An arginine on one strand of the target reached across the starting interface to form a salt bridge with an aspartate of the binder. It belonged to a site built from strands, loops and an alanine-rich helix in a GYD domain superfamily protein from unclassified Euryarchaeota, and its partner was an 86-residue minibinder. Nothing was measured experimentally: all structures and effects on binding were predicted by computation.

The target sequence was: MPQYIRLVTLTDSAVRNVRKLGDMLAQARKVWEAHGCRIVQAWSTLGPYDLVAVIEGPDDATVMKAAALNAQDGNFRAVTLPAVGLNEFIASLK

The starting binder sequence was: SEEIKEILEKAKEYLEKYALLKNVKVLEYDEDALKKLGLPNGLAAKFEDENGIKYVAVFALKDGDVIDANVMRENESALEILEKLV

Each design was made from the running best, initially the starting binder, and compared with it. Substitutions were always in the binder, and were carried forward only where stated.

The first design combined Y14L and A69V. Y14, on the binder's first helix, lay against target R77 and A78 and hydrogen-bonded to the A78 backbone, while binder A69, on the fourth strand, paired its backbone with target A78 and T80. The design was predicted to impair binding severely. No reliable bound arrangement emerged. Leucine lacks the tyrosine hydroxyl, and valine may have crowded the paired strands, but the effects could not be separated.

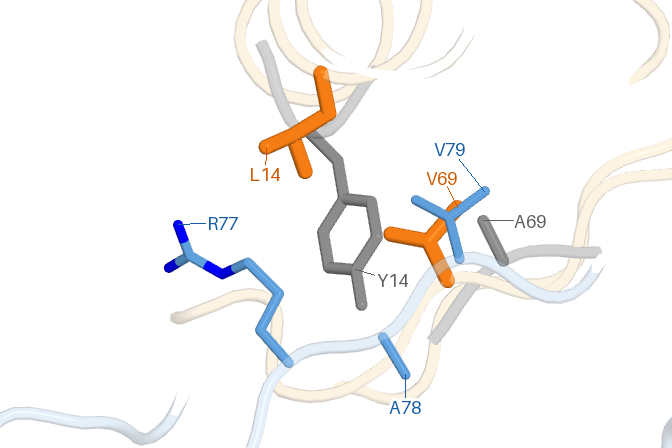
A69V and Y14L near target R77, A78 and V79, with old side chains in gray, new ones in orange and target residues in blue. Here and below, any dashes link polar atoms that lie close in one sampled model; a bond that most other predictions lack is treated as absent in the text.

Y18A came next, together with V66T. Binder Y18 rested against target T9 and R77, with a backbone hydrogen bond to target Y49; binder V66 only grazed R77. By the score, the pair was far inferior. The binder could not be placed with confidence, plausibly because alanine left the surface beneath the ring uncovered, although V66T may have contributed.

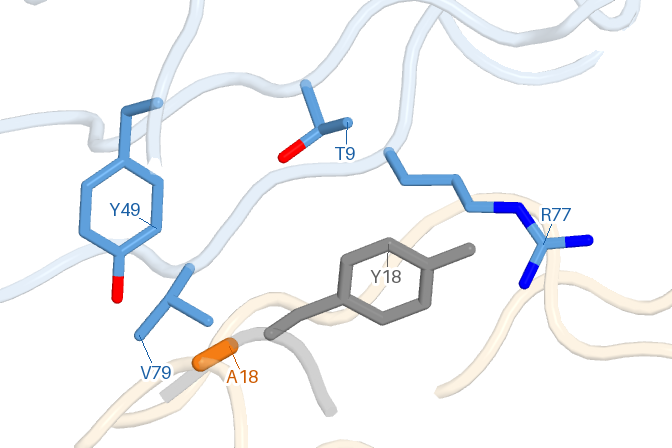
Y18A beside target T9, Y49, R77 and V79.

D68M and N70S altered the binder's fourth strand, where D68 formed the salt bridge with target R6 and touched target A67, and N70 met target M64 and T80. This design was predicted to impair binding. Its position on the target was uncertain, and the loss of the charge facing R6 was a possible cause.

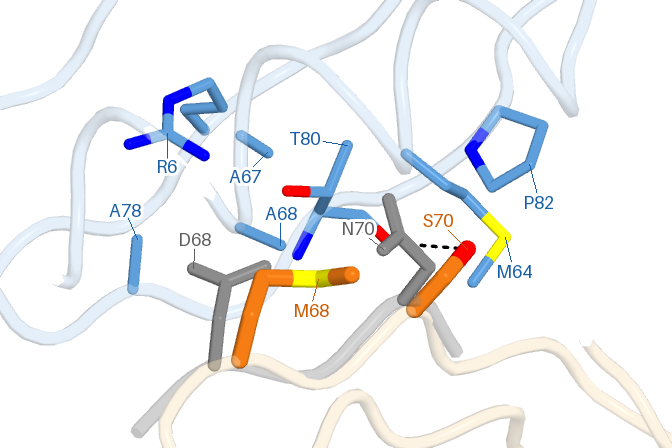
D68M and N70S with target R6, M64, A67 and T80.

A69E alone changed the small binder residue whose backbone bonded to target A78 and T80. It proved far inferior by the score, and gave no dependable complex. Since glutamate retains the same backbone groups, the likely difficulty was fitting a longer, charged side chain where the strands met.

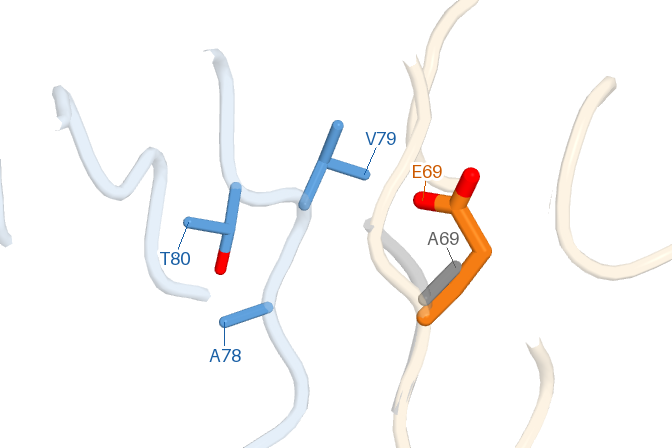
A69E next to target A78, V79 and T80.

Y18G removed the binder ring that covered target T9 and R77. The substitution was predicted to impair binding, and left the docking unresolved. Glycine offers no side chain to bury and tends to destabilize helices, so both the contact and its supporting helix may have suffered.

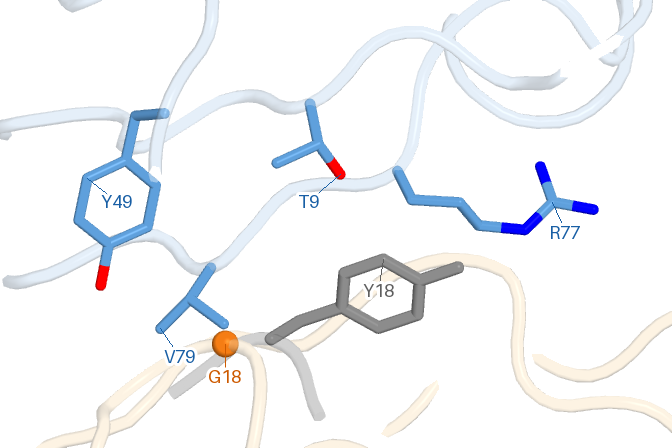
Y18G facing target T9, Y49, R77 and V79.

L85W enlarged a residue on the binder's third helix that had no consistent contact with the target. Predicted binding was essentially unchanged. The tryptophan reached target D60 and A61, but contact at this apparently peripheral spot brought no evident benefit, and leucine was retained.

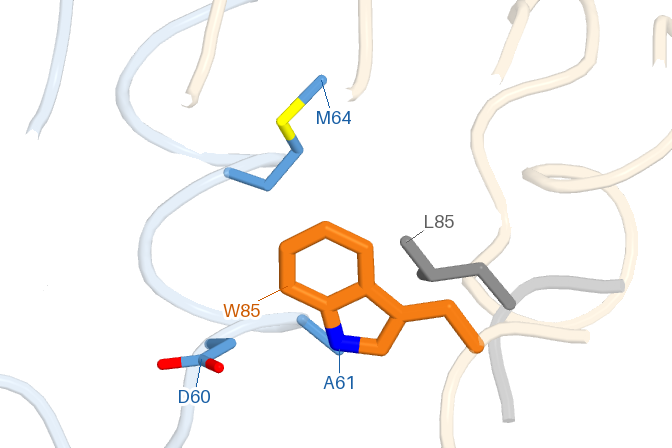
L85W alongside target D60, A61 and M64.

L39W was paired with I67K. Binder L39, on the second helix, leaned on target K65, and binder I67 lay among target A71, Q72 and R77. The result was inferior by the score, with no trustworthy placement. A lysine near R77 could have been repelled, or the tryptophan could have been too bulky.

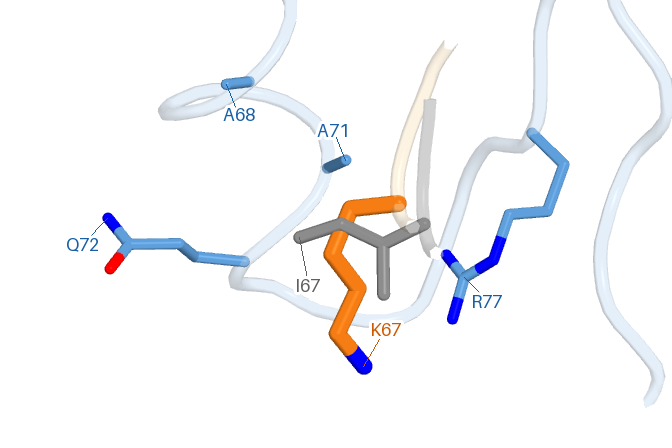
I67K among target A68, A71, Q72 and R77.

Y14F and Y18F removed the hydroxyls from the binder tyrosines flanking target R77, of which Y14 also bonded to the target A78 backbone. Together they were predicted to impair binding. The complex was poorly defined even though both rings remained, suggesting that at least one hydroxyl mattered. That of Y14 was the likelier candidate, because Y18 bonded to target Y49 through its backbone.

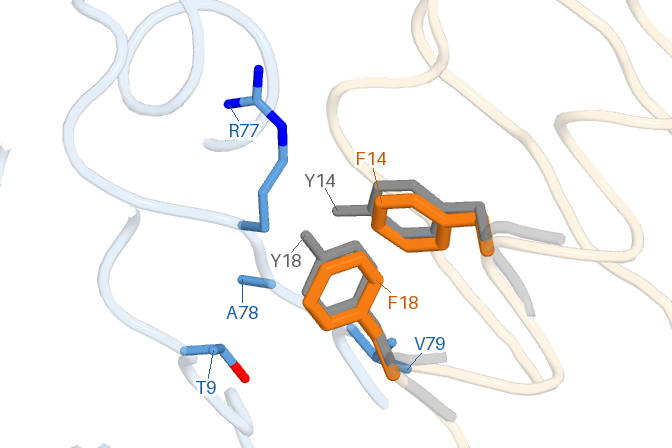
Y18F and Y14F with target T9, R77, A78 and V79.

D68F, made alone, replaced the binder aspartate that paired with target R6 and touched target A67. The predicted impairment of binding was large, and no convincing complex formed. Phenylalanine probably left the arginine without a countercharge while forcing a ring into limited space.

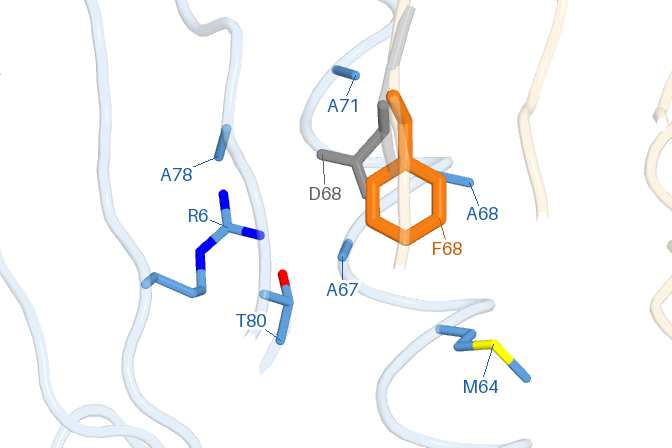
D68F near target R6, A67, A71 and A78.

G42M added a side chain to the binder's second strand, where glycine had made no lasting contact. This design was superior by the score. The methionine settled against target M64, and its flexible, nonpolar chain probably covered hydrophobic surface on the target helix that glycine could not reach. G42M entered the running best.

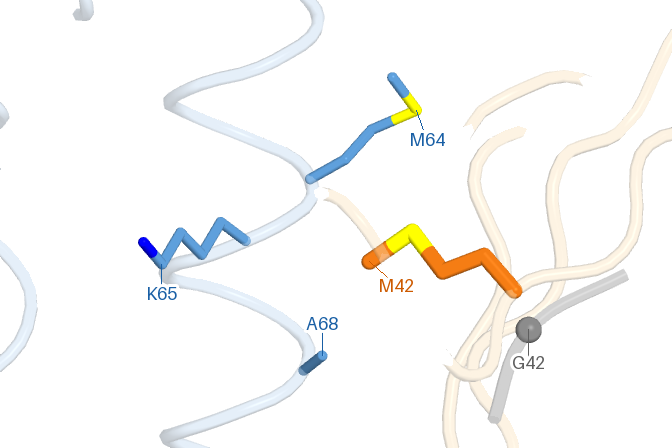
G42M opposite target M64, K65 and A68.

M42E and D68Y then changed that methionine, which touched target M64, and the binder aspartate paired with target R6. Binding was predicted to be greatly impaired. No placement was reliable; the design had both put a charge beside a nonpolar surface and removed the salt bridge, and either might have been responsible.

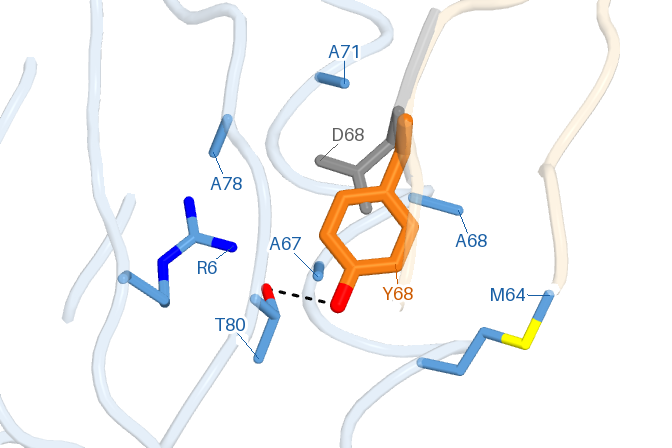
D68Y with target R6, M64, A67 and A78.

I67T and N70D made the binder's fourth strand more polar. I67 had contacted target A71, Q72 and R77, and N70 target M64 and T80. The combination was far inferior by the score. The binder shifted, leaving its T67 only brushing target A71, F76, R77 and A78, while its D70 touched target M64 and P82 and approached target D60. Repulsion between the aspartates and weaker nonpolar packing were both plausible explanations.

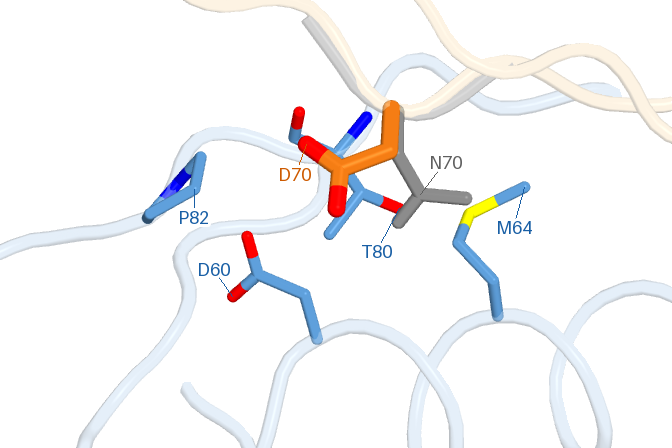
N70D near target D60, M64, T80 and P82.

Y14E and D68W replaced the binder tyrosine bonded to target A78 and the aspartate bridged to target R6. A severe impairment of binding was predicted, and the binder found no well-supported position. Any attraction between the new glutamate and target R77 apparently failed to offset the other changes.

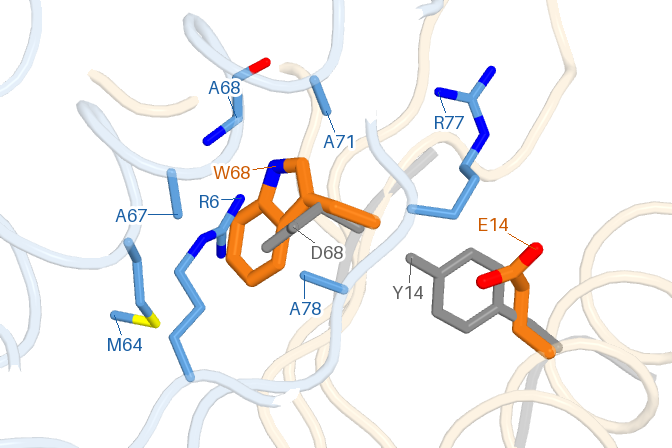
D68W and Y14E, laid onto the earlier design's pose, with target R6, A67, R77 and A78.

Y18V and A19I changed neighbours on the binder's first helix, which touched target T9 and R77, and target V79, respectively. By the score, this design fell far below the running best. Its docking was uncertain. Besides losing the ring, it introduced β-branched residues, which suit helices less well than alanine.

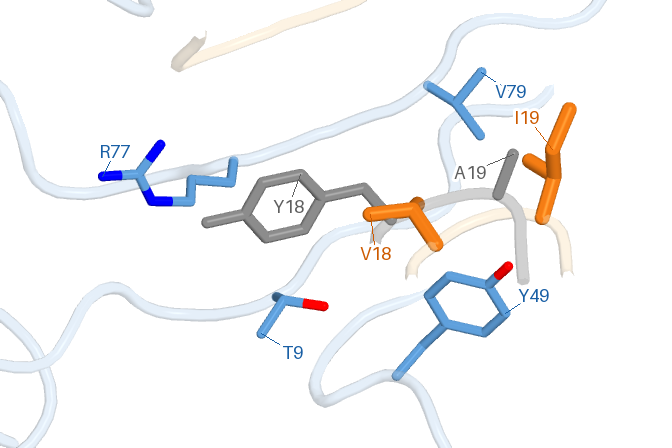
Y18V and A19I beside target T9, Y49, R77 and V79.

D68R and A69M replaced the binder's partner for target R6 and the adjacent alanine paired with target A78 and T80. They were predicted to impair binding strongly, and no credible complex resulted. Arginine would bring like charge toward R6, and methionine may have overfilled the junction of the strands.

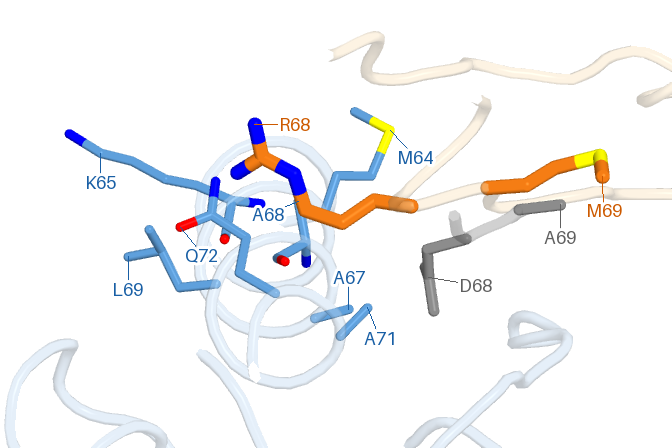
D68R and A69M, laid onto the earlier design's pose, with target M64, A67, A68 and A71.

P40I was combined with N70S. Binder P40, on the second helix, had no persistent contact, whereas N70 touched target M64 and T80. The pair was predicted to improve binding. I40 reached target A68, L69 and Q72, and S70 kept the contact with M64. Nearby, binder M42 moved from target M64 to A68, which binder D68 also met, and binder L37 took over target K65 as L39 withdrew. Better nonpolar coverage of the target helix may have helped, although neither substitution was isolated. Both were carried forward, and the tolerance of serine here suggested that D68M had been the costlier part of the earlier pair.

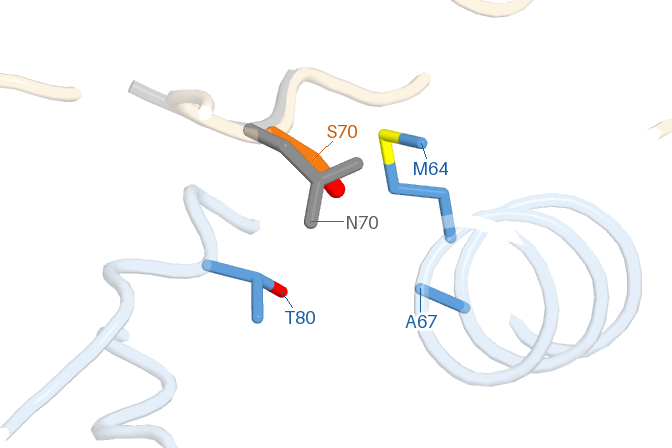
N70S with target M64, A67 and T80.

I67V and M72G shortened binder side chains on the fourth strand. I67 touched target A71, Q72 and R77, and M72 by then rested on target M64. The design was superior by the score. V67 retained R77, G72 only skimmed target D60 and M64, and binder L85 gained a backbone hydrogen bond to target K65. Binder L20, L37 and I40 lost contact with target P48, K65 and A68, respectively. Less bulk may have let the binder settle differently, but the contacts did not clearly explain the gain. Both substitutions joined the running best.

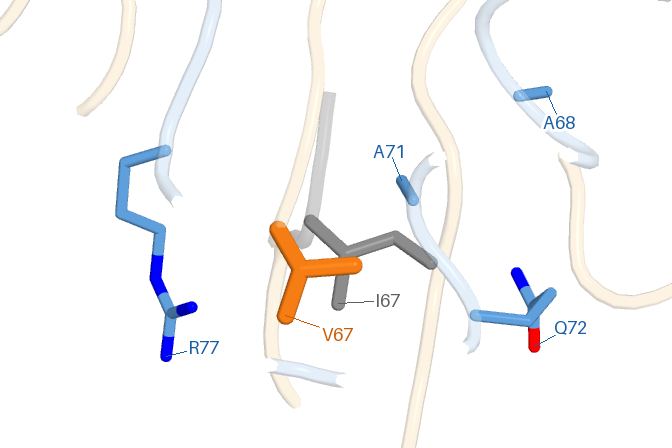
I67V beside target A68, A71, Q72 and R77.

V67I and S70T each added a methyl group, at binder positions touching target R77 and M64, respectively. The design was about equal by the score. I67 regained target A71 and T70 reached target T80, without evident advantage, so neither was kept. Both positions seemed to allow modest variation in size, which hinted that M72G had mattered more in the preceding design.

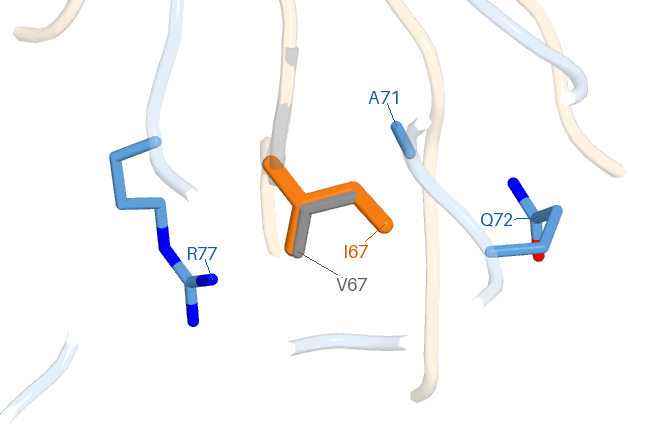
V67I near target A71, Q72 and R77.

The best design overall therefore carried P40I, G42M, I67V, N70S and M72G. It was far superior to the start by the score, and its interface was predicted with confidence.

Its sequence was: SEEIKEILEKAKEYLEKYALLKNVKVLEYDEDALKKLGLINMLAAKFEDENGIKYVAVFALKDGDVVDASVGRENESALEILEKLV

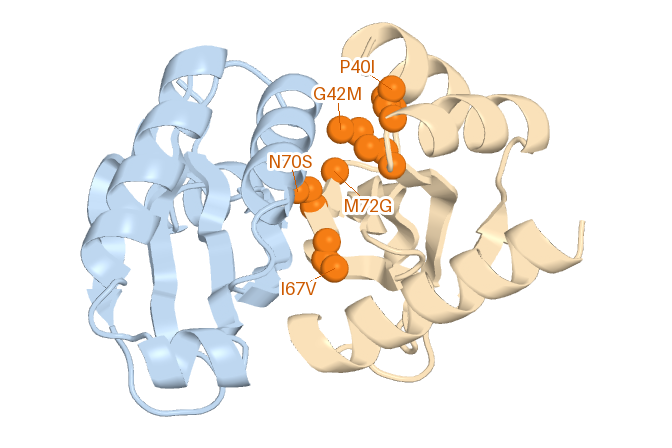
The whole final complex, with the target in pale blue, the binder in pale orange and side chains that differ from the start as orange spheres.

The predictions favored a binder whose fourth strand paired with target A78 and T80 through the backbones of A69 and V71, with a small side chain at 69 and aspartate at 68 facing target R6. They favored tyrosines at binder positions 14 and 18, around target R77, although only Y18 was varied alone. Along the target helix they favored methionine at binder position 42, with isoleucine at 40 and glycine at 72 supported only as members of pairs. Binder position 67 suited valine or isoleucine, and position 70 a small, neutral, polar residue. In the final model, binder K62 also hydrogen-bonded to the backbone of target Q72, and binder R73 formed a salt bridge with target D60, though neither was varied. The predictions argued against losing the tyrosines, replacing D68 with bulky or positive residues, and enlarging A69. Less certainly, they disfavored charge at binder positions 42, 67 and 70.